Researcher: An arginine on a strand of the target, a DUF3168 domain-containing protein, hydrogen-bonds to the backbone of our 78-residue minibinder.

The target sequence is MSFDAKGELLTGLKANTHLVTLCTGGFHNRRAKDVNAYPRVVYTEINNSDDEFADNVAISSEVRFQLSVFTDTSSVSKETPIAKEVDEVMKELGYSRYSSIDLYEEDNQVFHKSMRYIKTFN

The binder starts as DDDDDDDRYYTEEELEAAARGYRADPIRTLLELARKALARGWPPSEVLLDLLAEFNVDNEVIARDVAPAVYAEYRRRQ

This is the structural model for those sequences.
């Protein structure tokens, strides 16, 4: 079991040269400092449900991440290529995608694709 | 600089109160948190994604109820 799943994820994203080239706004944990940097990816560890709280010690562990691709009108054509490269990175790290949703913030013309990934450890 | 794990849009007290009320009324609880974050100047799409990850909100609820309401609240504040 990995204790540094966020570190592994960031390292994997940065190691994908094509993704780095496409995602000029960078990769950010939980929030971006420059919310006008497009395209950008924000990754967030998903909090577990209280209903699944059985033991404080991870005997059999899951790690879940949400990865959100943000683009604007000038960069939205890069959303799908970026999402594809993110998918490849997460697959190489042993994650499976279980959710994908497209959202649009009309007032500021912000597009975002939010994807969720899960990895189970022995 | 961010201290990765603790750079949150809400206080710990706010999150604890939300956890207590979430089961009874999830949408109201999420929107109350969103209003506080928006009042603090956080961008609506960033607030939305943090809430969705923090409470592991289901996709249909996101698209139908939460996202439209967060964006509407932001618009009201303009």
């Amino acid at each position: 079991m990995s204790f540094d799943a966020k570190g592994e994820l960031l390292t994997g994203l940065k190691a994908n040269t094509h993704l780095v080239t496409l995602c000029t706004g960078g990769f950010h944990n939980r929030r971006a400092k420059d919310v006008n940097a497009y395209p950008r990816v924000v990754y967030t560890e998903i909090n577990n449900s209280d209903d699944e709280f059985a033991d404080n010690v991870a005997i059999s562990s899951e790690v879940r991440f949400q990865l959100s691709v943000f683009t604007d009108t000038s960069s939205v054509s890069k959303e799908t290529p970026i999402a594809k490269e993110v998918d490849e990175v997460m697959k190489e790290l042993g994650y499976s995608r279980y959710s994908s949703i497209d959202l649009y913030e009309e007032d500021n013309q912000v597009f975002h694709k939010s994807m969720r990934y899960i990895k189970t450890f022995n | 600089d961010d201290d990765d794990d603790d750079d949150r849009y809400y206080t710990e007290e706010e999150l604890e109160a939300a956890a207590r009320g979430y089961r009874a009324d999830p949408i109201r609880t999420l929107l109350e948190l969103a209003r506080k974050a928006l009042a603090r100047g956080w961008p609506p799409s960033e607030v939305l994604l943090d809430l969705l990850a923090e409470f592991n909100v289901d996709n249909e609820v996101i698209a139908r109820d939460v996202a439209p309401a967060v964006y509407a609240e932001y618009r009201r504040r303009q």

Modeller: All structures and outcomes here are computed, not measured.

Researcher: What do the binder substitutions E46W and I62R do?

Modeller: Binder Glu46, in helix 3, salt-bridges to target Arg40 and touches Phe70; Ile62, in helix 4, rests on target Ile101 and Leu103. The variant underperforms in silico, with no reliable placement. Bulk at 46 or charge against a hydrophobic patch could be responsible.

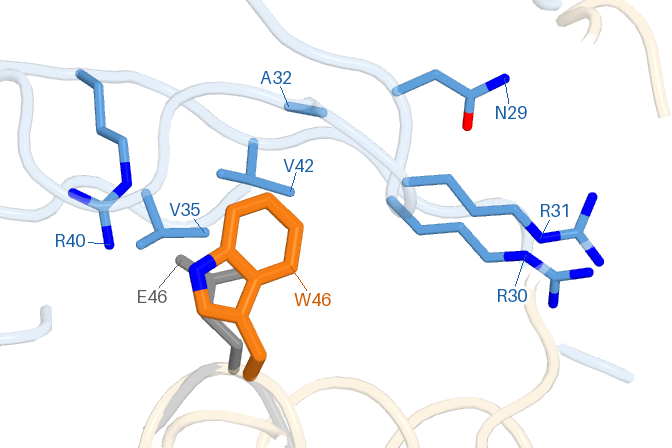
E46W near target Arg31, Val35 and Arg40, with the old side chain gray, the new orange and target residues blue. The close-ups each come from a single predicted structure, whose polar contacts are dashed; the text follows the consensus of the predictions, so the two can differ.

Researcher: What about E46K with L52H?

Modeller: These replace that glutamate and helix 3's Leu52, whose backbone hydrogen-bonds to target Arg116. The predicted effect is negative, and the docking uncertain. Lysine may repel target Arg40, though histidine could contribute.

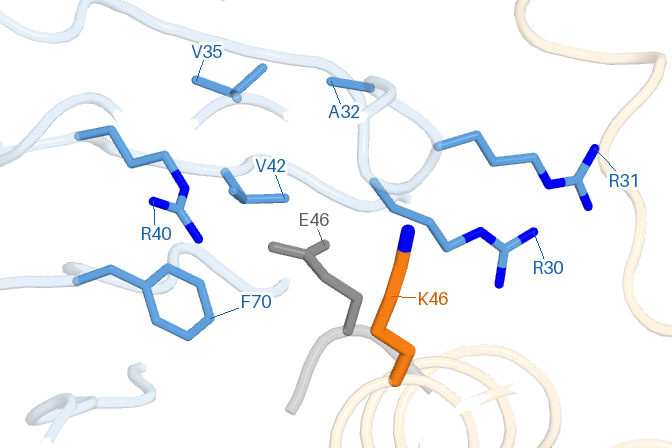
E46K near target Arg40 and Phe70.

Researcher: And P44G with S45D?

Modeller: Both helix 3 residues contact target Glu105, Ser45 through a hydrogen bond, and the serine also touches target Phe70. The modelled interface deteriorates, leaving no dependable arrangement. Aspartate may repel Glu105, or glycine may loosen the helix start.

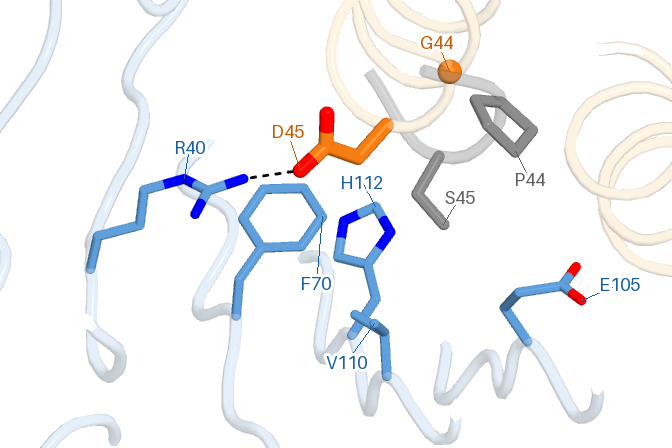
P44G and S45D beside target Phe70, Glu105 and His112.

Researcher: What does L52A do alone?

Modeller: Leu52 holds target Arg116 only through its backbone. Predicted affinity increases, and this variant becomes the parent sequence. Alanine keeps that bond, while binder Glu46 picks up target Val35. Perhaps the smaller side chain lets the helix settle better.

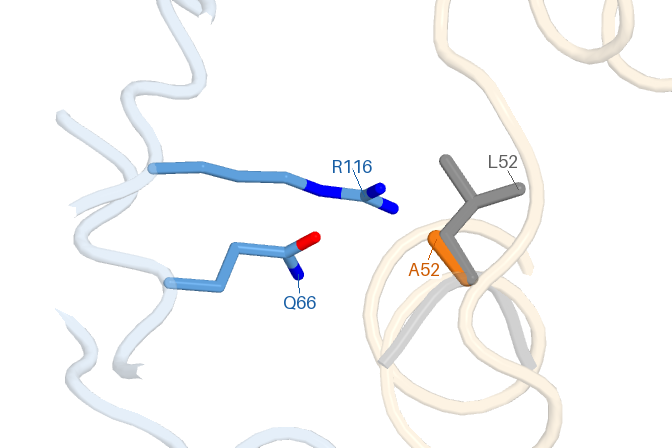
L52A beside target Gln66 and Arg116.

Researcher: How about I62K and Y74W?

Modeller: Ile62 touches target Ile101; Tyr74, further along helix 4, lies against target Asp107 and hydrogen-bonds to Asn108. The modelled interface deteriorates sharply. Lysine bonds to target Ser114 but approaches the positive Arg116, and tryptophan only grazes Asp107. Repulsion and the lost tyrosine bond may both matter.

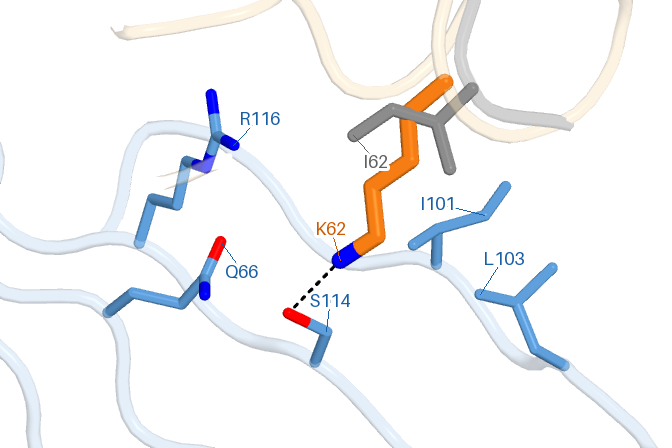
I62K near target Ile101, Ser114 and Arg116.

Researcher: And E46G by itself?

Modeller: Glu46 currently touches target Val35 and pairs with Arg40. Predicted affinity is essentially unchanged, so the parent sequence stays. Glycine makes no lasting contact, suggesting the salt bridge is dispensable and its loss alone does not explain the earlier results.

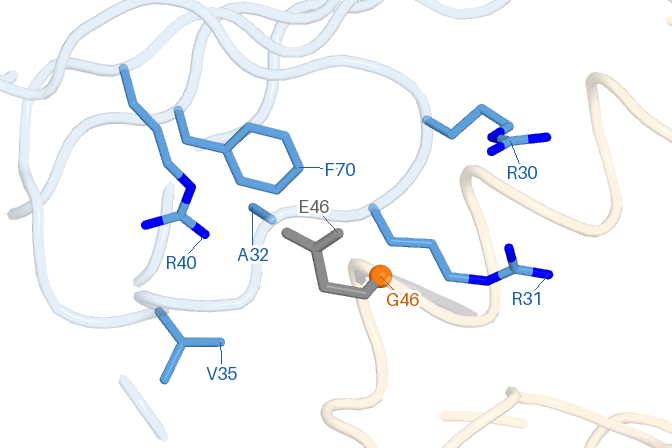
E46G near target Val35 and Arg40.

Researcher: What happens with D7G and N59E?

Modeller: Asp7, in the binder's opening loop, salt-bridges to target Arg31; Asn59, in helix 4, hydrogen-bonds to target Ser99 and touches Ile101. The predicted effect is negative. Glutamate adds contacts, including a salt bridge to target Arg116, but glycine almost releases Arg31. That loss, or the cost of burying a charge, may outweigh the gains.

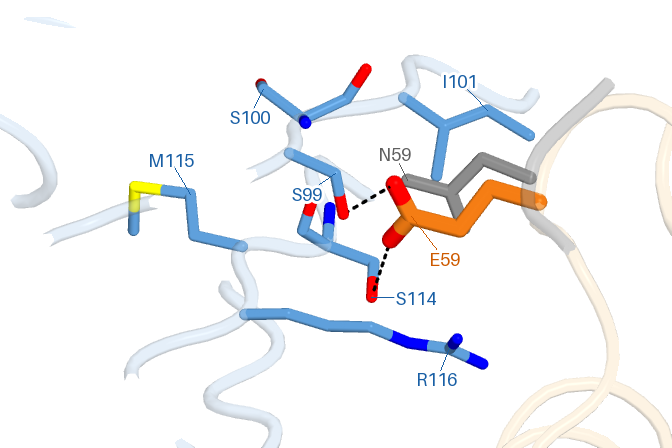
N59E among target Ser99, Ile101 and Arg116.

Researcher: And R8P with A52L?

Modeller: Loop residue Arg8 lies against target Arg30 despite their like charges, and Ala52 holds target Arg116 through its backbone. This variant underperforms in silico. Proline merely brushes target Arg31, while leucine keeps the backbone bond. Undoing L52A probably explains some of the decline.

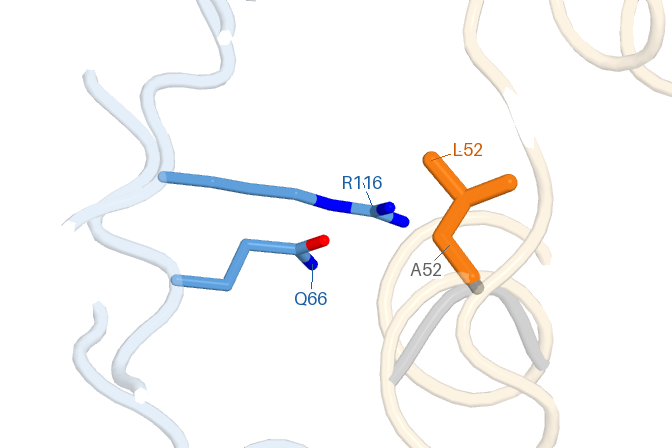
A52L beside target Gln66 and Arg116.

Researcher: What about D7N with N59L?

Modeller: Asp7 still pairs with target Arg31, and Asn59 meets target Ser99 and Ile101. The modelled interface improves, and both substitutions enter the parent sequence. Asn7 bonds to the backbone of target Asn29, and Leu59 spreads across target Ser99, Ser100, Ile101, Ser114 and Arg116. Better loop anchoring or broader packing could explain it.

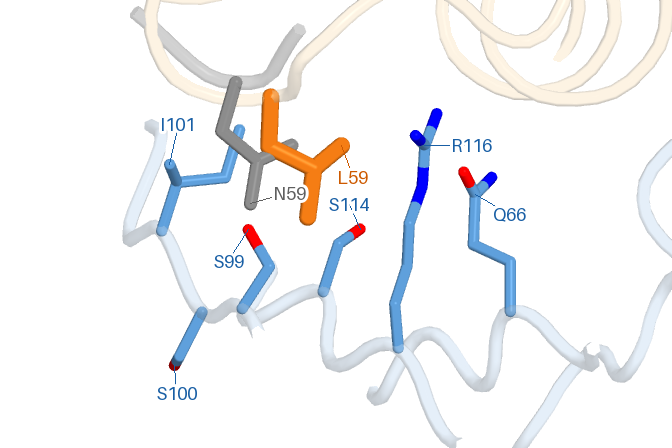
N59L among target Ser99, Ile101, Ser114 and Arg116.

Researcher: How do S45H and L59P fare?

Modeller: Ser45 now hydrogen-bonds to target Glu105 and His112, and Leu59 covers the patch around target Ile101. Predicted affinity decreases greatly, and no trustworthy binding position emerges. Histidine may crowd the serine's site, and proline may distort helix 4.

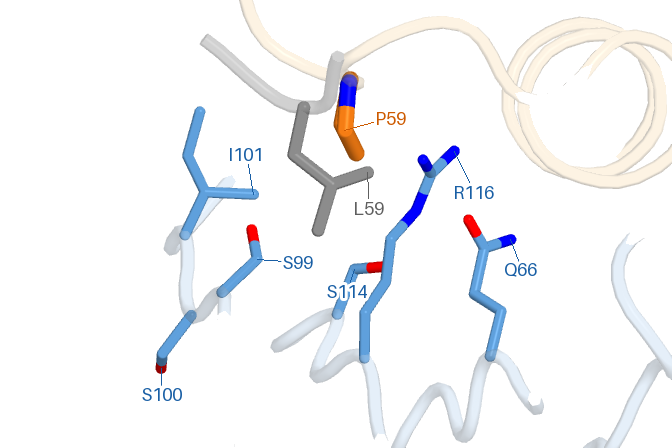
L59P near target Ser99, Ile101 and Arg116.

Researcher: And P44A alone?

Modeller: Pro44 rests against target Glu105. The predicted effect is negative. Alanine hardly reaches Glu105, so the proline ring probably supplies useful packing or rigidity at the start of helix 3.

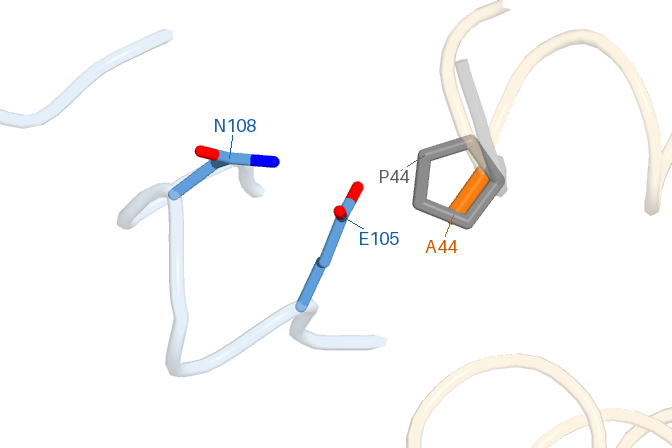
P44A beside target Glu105 and Asn108.

Researcher: What if L59P comes with D6E?

Modeller: Loop residue Asp6 bonds through its backbone to target Arg31, while Leu59 covers the Ile101 patch. The modelled interface deteriorates. Glu6 finds no stable partner and proline only skims the patch, so either loss could be the cause.

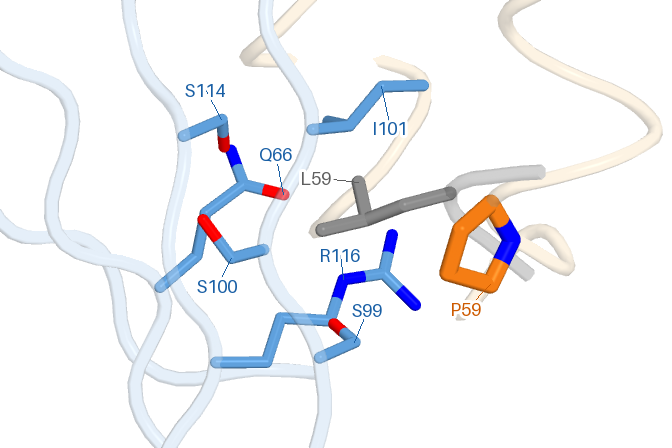
L59P facing target Ser99, Ser100 and Ile101.

Researcher: And S45H with A63K?

Modeller: Ser45 bonds to target Glu105 and His112; Ala63, in helix 4, scarcely reaches target Ile101 and Leu103. The variant underperforms in silico. Histidine trades the serine's hydrogen bonds for bonding to target Tyr38, possibly a poor exchange. Lysine lies along Ile101 and Leu103 and bonds to the backbone of target Asp102.

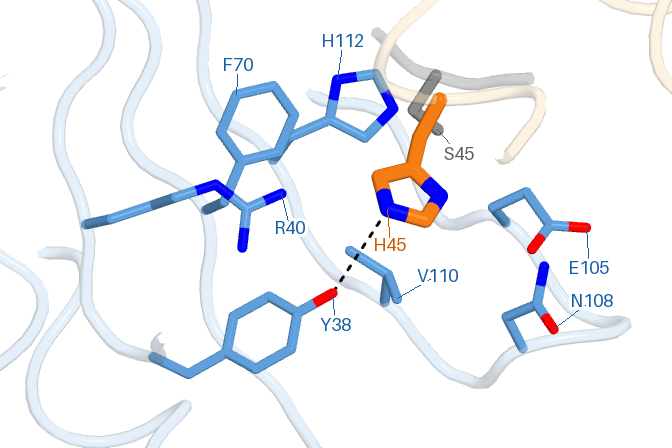
S45H among target Tyr38, Phe70, Glu105 and His112.

Researcher: What do E54A and L59I do?

Modeller: Glu54, in helix 3, salt-bridges to target Arg30 and bonds through its backbone to Asn47; Leu59 covers the Ile101 patch. The predicted effect is strongly negative. Alanine keeps only the backbone bond, and isoleucine shifts from target Ser99 and Ser100 toward Gln66. The missing charge or the altered branching may be responsible.

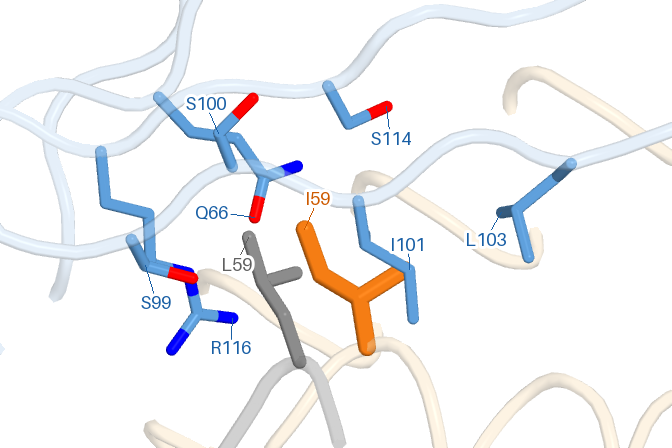
L59I near target Gln66, Ile101 and Arg116.

Researcher: How about W42Y with A63K?

Modeller: Trp42, in the loop before helix 3, leans on target Arg31, and Ala63 only grazes target Ile101 and Leu103. The variant outperforms in silico and becomes the parent sequence. Tyrosine keeps Arg31, while lysine again covers the hydrophobic pair and bonds to target Asp102's backbone. Neither substitution is isolated, but S45H now looks the likelier liability in the earlier pairing.

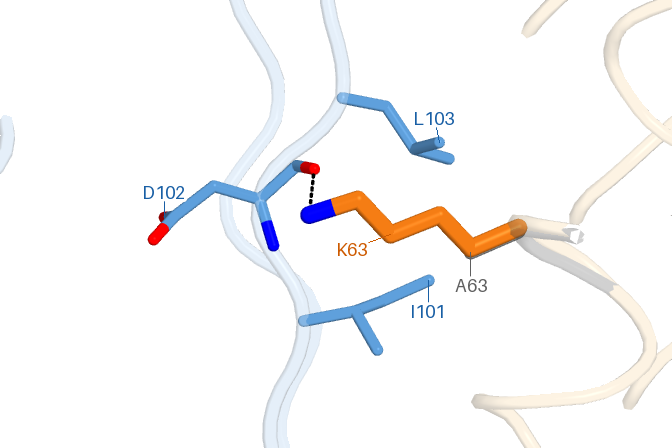
A63K beside target Ile101, Asp102 and Leu103.

Researcher: And E46I with N56Y?

Modeller: Glu46 now contacts target Ala32, Arg40 and Phe70; loop residue Asn56 touches target Ile46 and hydrogen-bonds to Arg116. Predicted affinity decreases steeply. Isoleucine just brushes target Val35, and tyrosine swaps the Arg116 bond for bonds to target Arg64 and Tyr98. Since glycine is tolerated at binder position 46, poor fit of either new side chain seems likelier than the lost salt bridge.

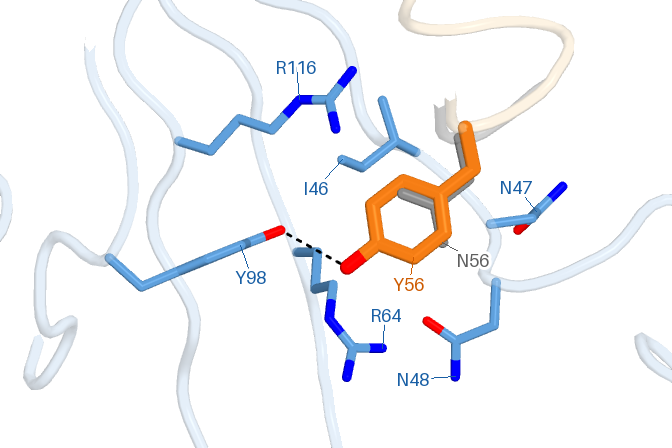
N56Y among target Ile46, Arg64, Tyr98 and Arg116.

Researcher: What about A53E and D58Q?

Modeller: Ala53, in helix 3, nestles against target Thr44 and Ile46 and bonds backbone to backbone with Asn47; loop residue Asp58 hardly meets target Arg116. The modelled interface deteriorates severely. Glutamate bonds to Thr44 but loses Ile46 and Asn47, while Gln58 stays peripheral. Position 53 probably lacks room for a long, charged side chain.

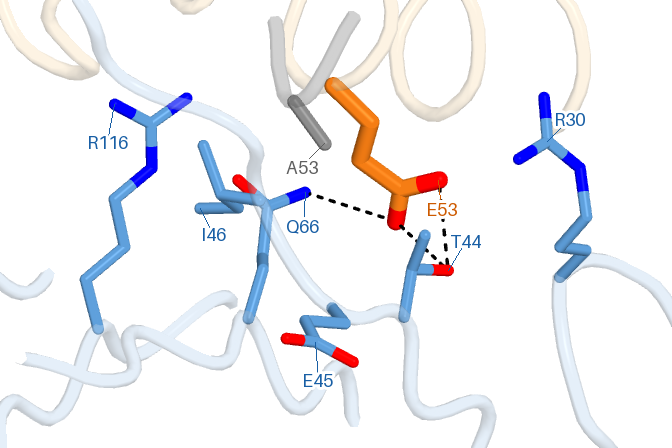
A53E near target Thr44, Glu45 and Ile46.

Researcher: Which design is best overall?

Modeller: The one carrying D7N, W42Y, L52A, N59L and A63K far outperforms the start in silico, with a confidently predicted interface.

Its sequence is DDDDDDNRYYTEEELEAAARGYRADPIRTLLELARKALARGYPPSEVLLDLAAEFNVDLEVIKRDVAPAVYAEYRRRQ

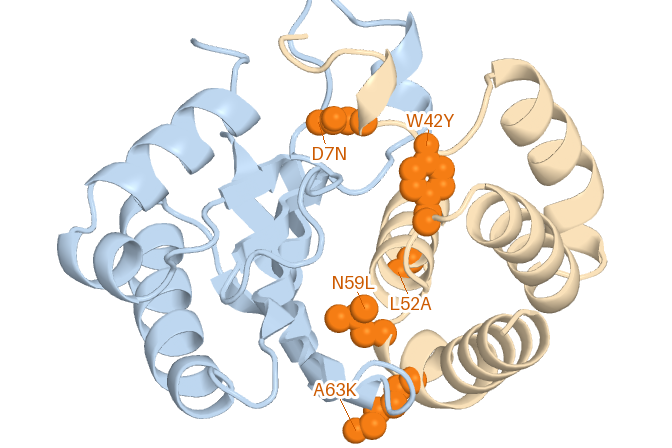
The final complex, with the target pale blue, the binder pale orange and the substituted side chains as orange spheres.

Researcher: What does this target want from a binder?

Modeller: Along binder helix 3, the predictions favor compact residues: Pro44 against target Glu105, Ser45 bonding to target Glu105 and His112, and alanines at 52 and 53, whose backbones hold target Arg116 and Asn47. In helix 4, they favor Leu59 and Lys63, laying hydrocarbon over target Ile101, and Tyr74, bonding to target Asn108. The best design also uses an acidic Glu54 against target Arg30, an aromatic Tyr42 on target Arg31, and asparagines at 7 and 56 bonding to target Asn29 and Arg116. Binder Glu46's salt bridge appears optional.

They disfavor bulk at binder positions 45, 46, 53 and 56, positive charge at 46 or 62, and proline, isoleucine or glutamate at 59. Most of these preferences come from paired substitutions; the clearest are to keep proline at 44 and choose alanine over leucine at 52.